# A two-helix minibinder against a TnsD family transposition protein

Our starting design was an 88-residue minibinder that laid two helices against a TnsD family Tn7-like transposition protein from Pseudomonas, or possibly one domain of it.

The target sequence: MWLYRNDPQWLKARLGKTPGRKEHRRPDNPFAELDSFLAEKIVVCASSIRSRPGKPVRVCKTRIGRELDALSRFEKQLDRLPMCAQALDAVCESVEDFHRRRLAWATEKLVGLKLPFSRSALYRIASIRPPIPGDNE

The starting binder: QTREDIIEMFIMEVRIMETLMEEMVEILTRMIIIIIIAYSLSHSGEGDEELLRELREAFEESLRDLREITEDIIETRRSIEKLFRRLL

Folding the sequences together gives this model.
């Protein structure tokens, strides 16, 4: 009811039908239009997460899925969404890259607060576990 | 996400649901045809073991297709519900 009251011409155009025309074929991939639309939102969402002020948040499939309210779809239907899969692969951070962002932020925070540097303080502020130095190959 | 984005996604999901429903009908029709042929061959004595085996394999493939389309329908219905609630 609301959808037709405020802008019926716009809504009719979005329903994808011209008066008197009939669709003859179904698309090969029914998710293709949604795939393209969501893939653009994935890129925008990732950029938004990276540019947020404060403690860095990891750019990952789970975070982007929650923010777009599409996590179940990304977990269960990604094979129908190749553009979304490609976008996620391009924007998502490794754990190592995320930890680098957290440590850089923590360093700037220590400098800004004029606090003493220590390895333990740095990792505590960054909220990540320090790596154990390994002598393995 | 603008209200216009939500409406656009809702319309896309409804179109997806329409396509999935058409595909489900096609799968069910194929399954009915396989059963009718298998029944006819079994009662006429014209079906050999290999032909009946091929019909069973086609039916099993159709069951897998049906399971897959059902999962797609469920996810599409979930998305439609979420989008509708955001429009209210």
């Amino acid at each position: 009811m609301w959808l037709y009251r405020n802008d019926p011409q716009w809504l009719k155009a979005r329903l994808g039908k011209t008066p008197g025309r009939k669709e003859h074929r179904r698309p090969d991939n029914p998710f293709a239009e949604l795939d393209s639309f969501l893939a653009e939102k994935i890129v925008v969402c990732a950029s938004s997460i990276r540019s947020r002020p404060g403690k860095p948040v990891r750019v990952c499939k789970t975070r982007i899925g929650r923010e777009l309210d599409a996590l179940s779809r990304f977990e269960k239907q990604l094979d129908r969404l190749p553009m979304c899969a490609q976008a996620l692969d391009a924007v998502c951070e490794s754990v190592e890259d995320f930890h680098r962002r957290r440590l850089a932020w923590a360093t700037e925070k220590l400098v800004g607060l004029k606090l003493p540097f220590s390895r333990s303080a740095l990792y505590r502020i960054a909220s990540i576990r320090p790596p154990i130095p390994g002598d393995n190959e | 996400q603008t209200r216009e984005d939500i409406i656009e996604m809702f319309i896309m999901e409804v179109r997806i649901m329409e396509t999935l429903m058409e595909e489900m009908v096609e799968i069910l029709t194929r399954m009915i045809i396989i059963i009718i042929i298998a029944y006819s061959l079994s009662h006429s004595g014209e079906g050999d073991e290999e032909l009946l085996r091929e019909l069973r394999e086609a039916f099993e493939e159709s069951l897998r297709d049906l399971r897959e389309i059902t999962e797609d329908i469920i996810e599409t219905r979930r998305s439609i519900e979420k989008l509708f609630r955001r429009l209210l």

Every structure and binding outcome here was estimated computationally, and none was measured.

On helix 1, the binder's M9, M12 and I16 covered a greasy patch formed by the target's F31, L34 and F37, with salt bridges on either side. On helix 2, the binder's E68, D72 and E75 faced the target's K76, Q77 and R80. A script chose the changes, making each variant from the best design so far, which I'll call the template.

## Helix 1 and the target's arginines

We began with E13L, at a glutamate that formed a salt bridge with the target's R73. When binding was modelled, the change hurt it. The leucine only grazed the target's L34 and R73, and the binder's D72 lost its hydrogen bond to Q77. Most likely, a charge pair had been given up for very little packing.

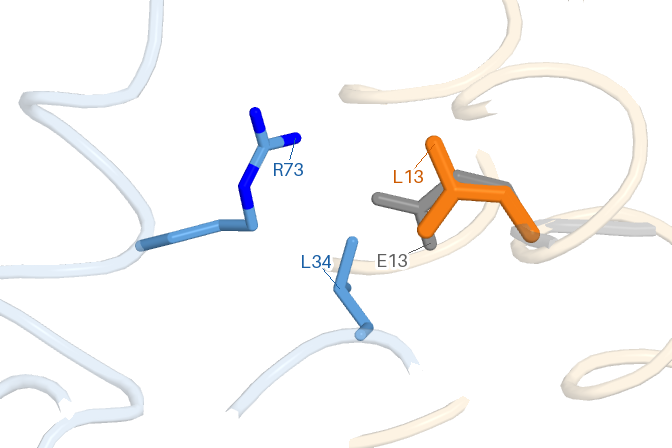
E13L near the target's L34 and R73, with the old side chain in gray, the new one in orange and target residues in blue. Only one of the repeated predictions is pictured each time, with dashes for its possible hydrogen bonds; some don't hold up in repeat predictions, and the text doesn't count them.

Next, E26D shortened a glutamate paired with the target's R26. The computed call was no difference. Aspartate kept the salt bridge, so the pairing apparently tolerated a shorter reach.

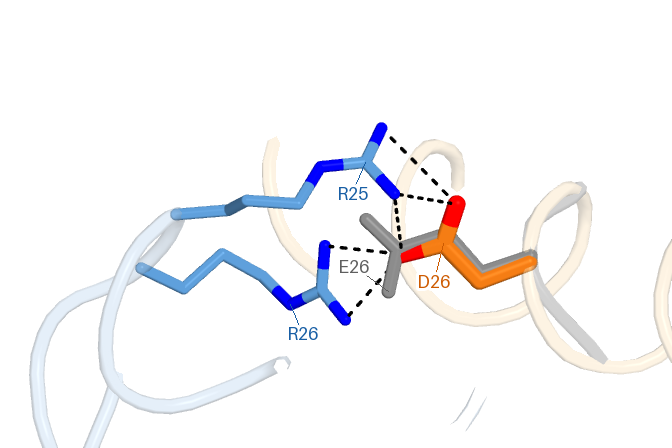
E26D beside the target's R25 and R26.

## The acidic face of helix 2

D72E and E75D came together. The binder's D72 had packed against the target's F31, hydrogen-bonded to Q77 and paired with R80, while E75 had engaged S72, K76 and Q77. Introducing the two changes lowered predicted affinity sharply, and the variant could not be placed on the target with confidence. Both charges were preserved, which suggests that side-chain length mattered at one or both positions.

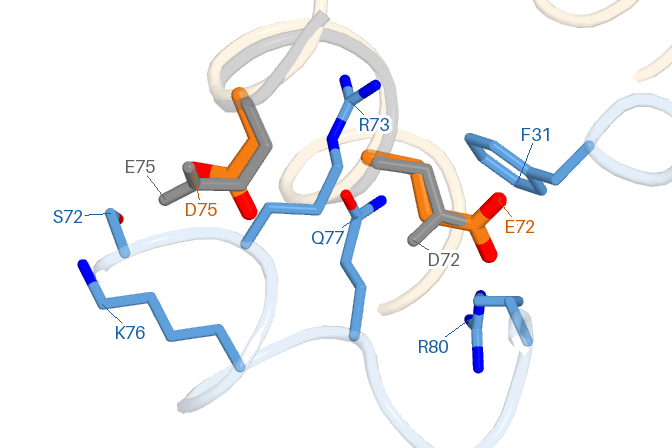
D72E and E75D laid onto the earlier pose, among the target's F31, S72, K76, Q77 and R80.

E68W replaced a glutamate that paired with the target's R80 but also lay near its like-charged D79. What it produced was essentially unaltered predicted binding. The tryptophan just brushed R80, the pose shifted, and the binder's E22 lost its bridge to the target's R26. Perhaps losing attraction and repulsion together roughly evened out.

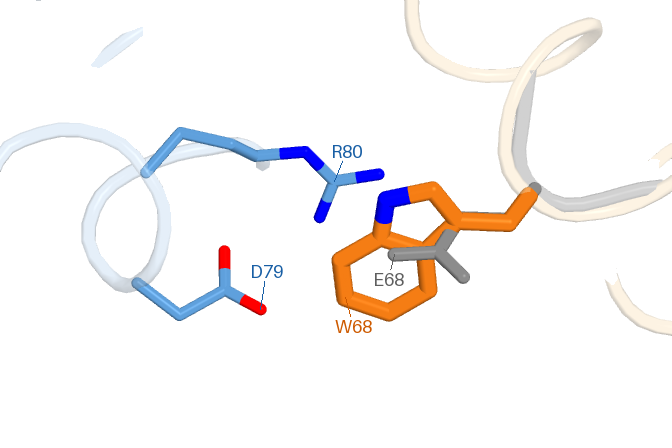
E68W near the target's D79 and R80.

## Charged positions on both helices

We then had E23D with E26R. The binder's E23 had scarcely reached the target's P30, and E26 had paired with the target's R26. With these changes, the binder was predicted to grip better, and the variant became the template.

Locally, little explained it: D23 grazed the target's R26, and the new arginine found no stable partner. Elsewhere, the binder's E61 gained a salt bridge to K17 and its E8 no longer crowded E33, although its R30 now approached the like-charged K17. Those adjustments may have helped, but neither change could be credited alone.

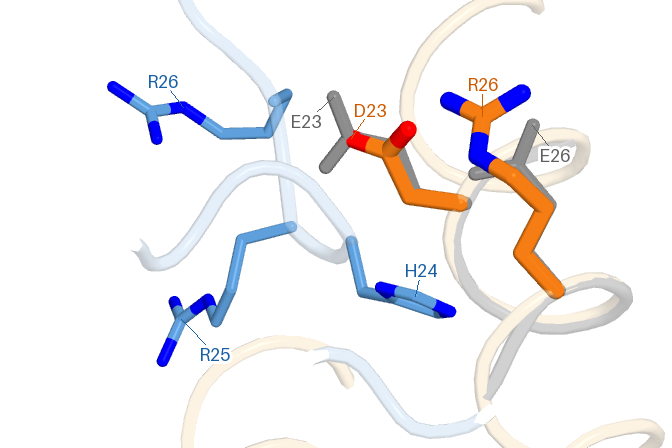
E26R and E23D near the target's H24, R25 and R26.

R15I and E54W altered an arginine bridged to the target's E33 and a glutamate at the fringe of its K12. Together they were a setback for predicted binding. The isoleucine made no lasting contact, the tryptophan leaned on K12, and the binder's R30 came away from L15. The missing E33 bridge was a plausible cause, though it was never tested separately.

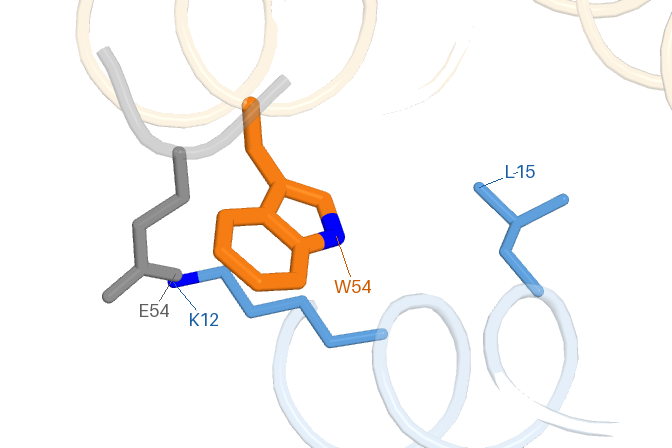
E54W beside the target's K12 and L15.

Then came E50D with E75R. The binder's E50 had no regular partner, whereas E75 hydrogen-bonded to the target's S72, paired with K76 and rested on Q77. In the evaluation, this pair hurt predicted binding badly. D50 remained out of contact, and R75 lay against K76 and Q77 without either polar link. A positive charge beside the target's lysine seemed the likelier problem.

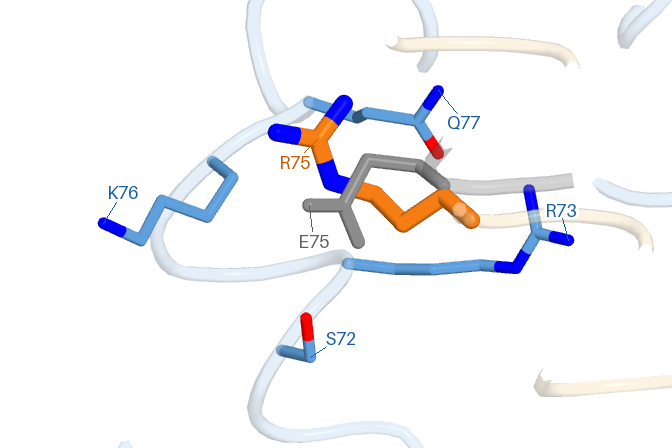
E75R among the target's S72, R73, K76 and Q77.

## Helix 1 beside F37

M9W changed a methionine that rested on the target's F37. Here the computed call was better, and this became the template, carrying D23 and R26 along. The tryptophan packed against the target's L34, F37, L38 and A70, while the binder's S79 gained a hydrogen bond to R73. The broad ring probably filled hydrophobic space that the slender methionine had left open.

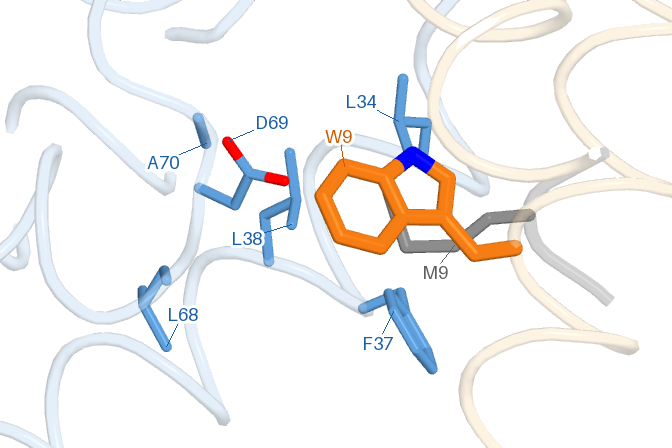
M9W with the target's L34, F37, L38 and A70.

## Around the rim of the interface

E61M replaced the glutamate paired with the target's K17. Introducing it kept predicted affinity about where it was. Methionine made only glancing contact with K17, suggesting that this bridge contributed little.

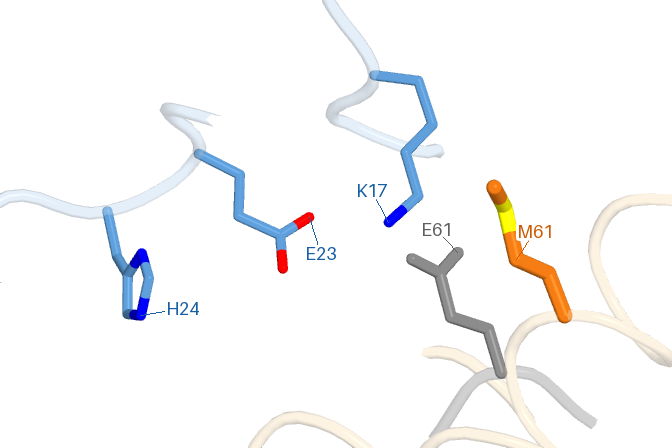
E61M near the target's K17, E23 and H24.

K82R changed a lysine that packed against the target's D69, paired with its charge and hydrogen-bonded to its backbone. The result was much the same modelled binding. Arginine retained just the salt bridge, so the positive charge may have been enough.

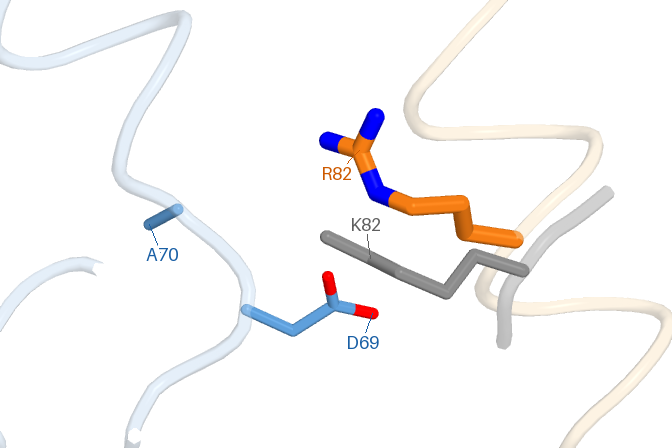
K82R beside the target's D69 and A70.

A58I enlarged an alanine that hardly reached the target's L15 and K17. With it, the binder was expected to grip about as before. Both the new isoleucine and the binder's I33 settled against L15, but that extra packing evidently added little.

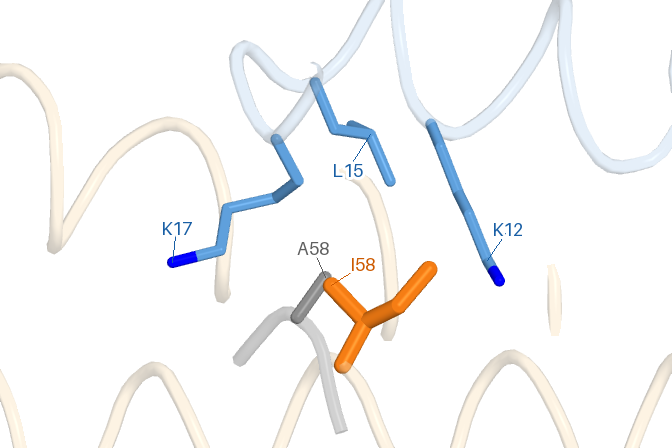
A58I near the target's K12, L15 and K17.

R30Y replaced an arginine in light contact with the target's L15. It was a neutral change for predicted binding. The tyrosine lay on the target's H24 in a shifted pose, while the binder's L41 left Y4 and its S79 lost the bond to R73. Gains and losses may have cancelled.

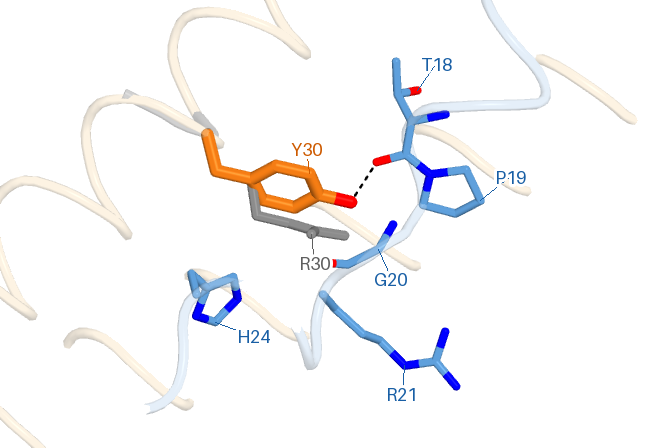
R30Y near the target's stretch from T18 to R21, and H24.

T19F put a ring where threonine had rested on the target's P30. In the prediction, it neither helped nor hurt binding. Phenylalanine spread across the target's R26, P27 and P30, though the binder's L41 again left Y4. Covering more of this loop seemed to offer no net advantage.

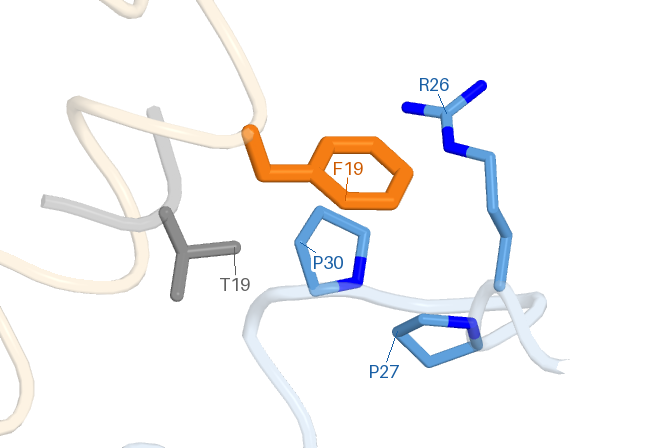
T19F against the target's R26, P27 and P30.

## The central patch and its surroundings

M12D and D72G changed both helices at once. The binder's M12 had packed on the target's E33, L34 and F37, and D72 now bridged to R26 as well as R80, while still contacting F31 and Q77. The computed call was far worse, with no trustworthy pose. Either change could have been responsible: one put an acid on a greasy patch beside E33, and the other removed a well-connected side chain and left a glycine, which tends to loosen helices.

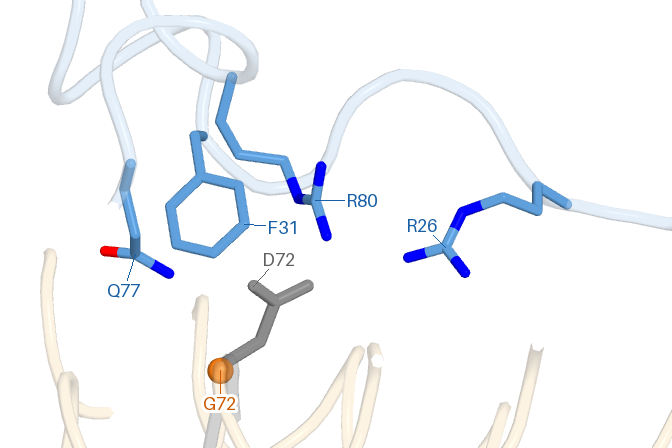
D72G laid onto the earlier pose, with the target's R26, F31, Q77 and R80.

L41M and E61Q altered a leucine resting on the target's Y4 and the glutamate paired with its K17. Introducing both left predicted affinity roughly unchanged. The pose moved, and neither new residue held a consistent contact. As with E61M, the K17 bridge looked dispensable.

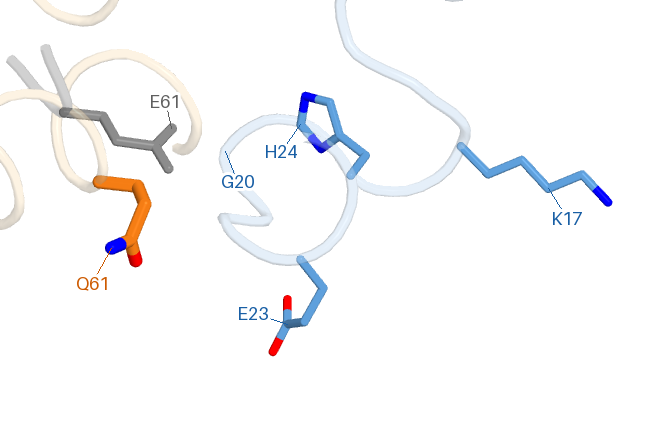
E61Q near the target's K17, G20, E23 and H24.

D65E lengthened an aspartate that had no persistent contact with the target. What it produced was unaltered binding in the model. The glutamate found no partner either, presumably because it too lay out of reach.

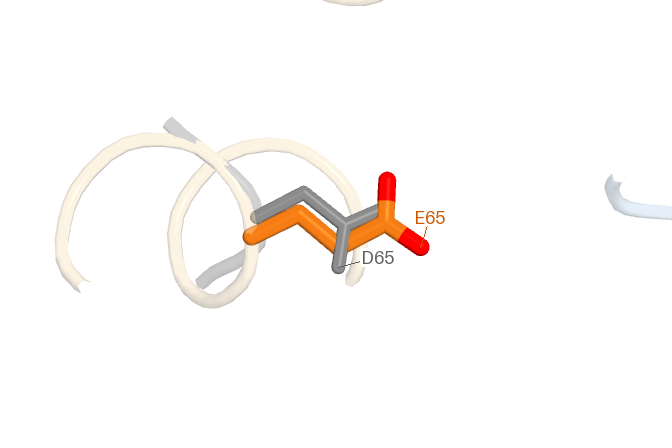
D65E, with no target residue close enough to be drawn.

E75R was also tried alone, at a glutamate that in this template hydrogen-bonded to the target's S72 and rested on Q77. With it, the binder was predicted to grip worse. Arginine lay on K76 and Q77, and both it and the binder's R78 were left without a bond to S72. This supported the idea that a positive charge suited the spot poorly. The drop was smaller than with E50D alongside, but the templates also differed.

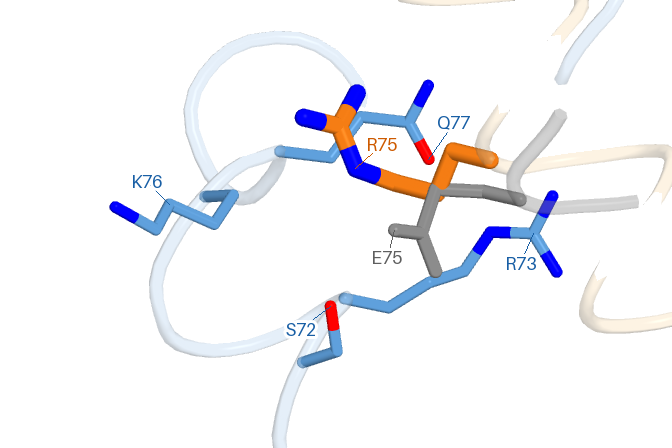
E75R on its own, among the target's S72, R73, K76 and Q77.

## What this target wants from a binder

The best design carried M9W, E23D and E26R. It had a confidently modelled interface and was predicted to bind better than the start.

Its sequence: QTREDIIEWFIMEVRIMETLMEDMVRILTRMIIIIIIAYSLSHSGEGDEELLRELREAFEESLRDLREITEDIIETRRSIEKLFRRLL

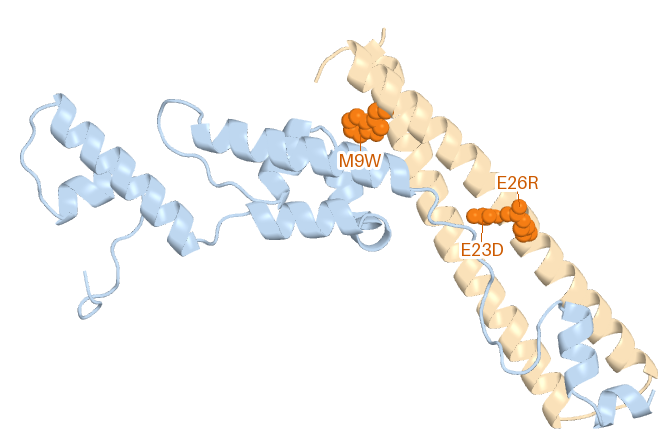
The whole final complex, with the target in pale blue, the binder in pale orange and the side chains that differ from the start as orange spheres.

The predictions favored hydrophobic coverage of the target's F31, L34, F37 and L38, supplied by a large aromatic at binder position 9 alongside M12 and I16. Tryptophan at 9 was the only single change that improved predicted binding. Around that patch, they favored complementary charges: glutamate at 13 for the target's R73 and, less certainly, arginine at 15 for its E33.

On helix 2, they favored keeping aspartate at 72, facing the target's R26, Q77 and R80, and glutamate at 75, facing its S72 and Q77. The evidence for 72, like that for 12, came only from paired changes. Lysine or arginine served at 82, opposite the target's D69. The binder's D23 and R26 were favored as a pair, for unclear reasons.

Binder positions 19, 30, 41, 58, 61, 65 and 68 tolerated the replacements tried, and extra bulk at the rim brought no predicted gain. What the predictions argued against was leucine at 13, arginine at 75, swapping the acid lengths at 72 and 75, and combining an acid at 12 with glycine at 72.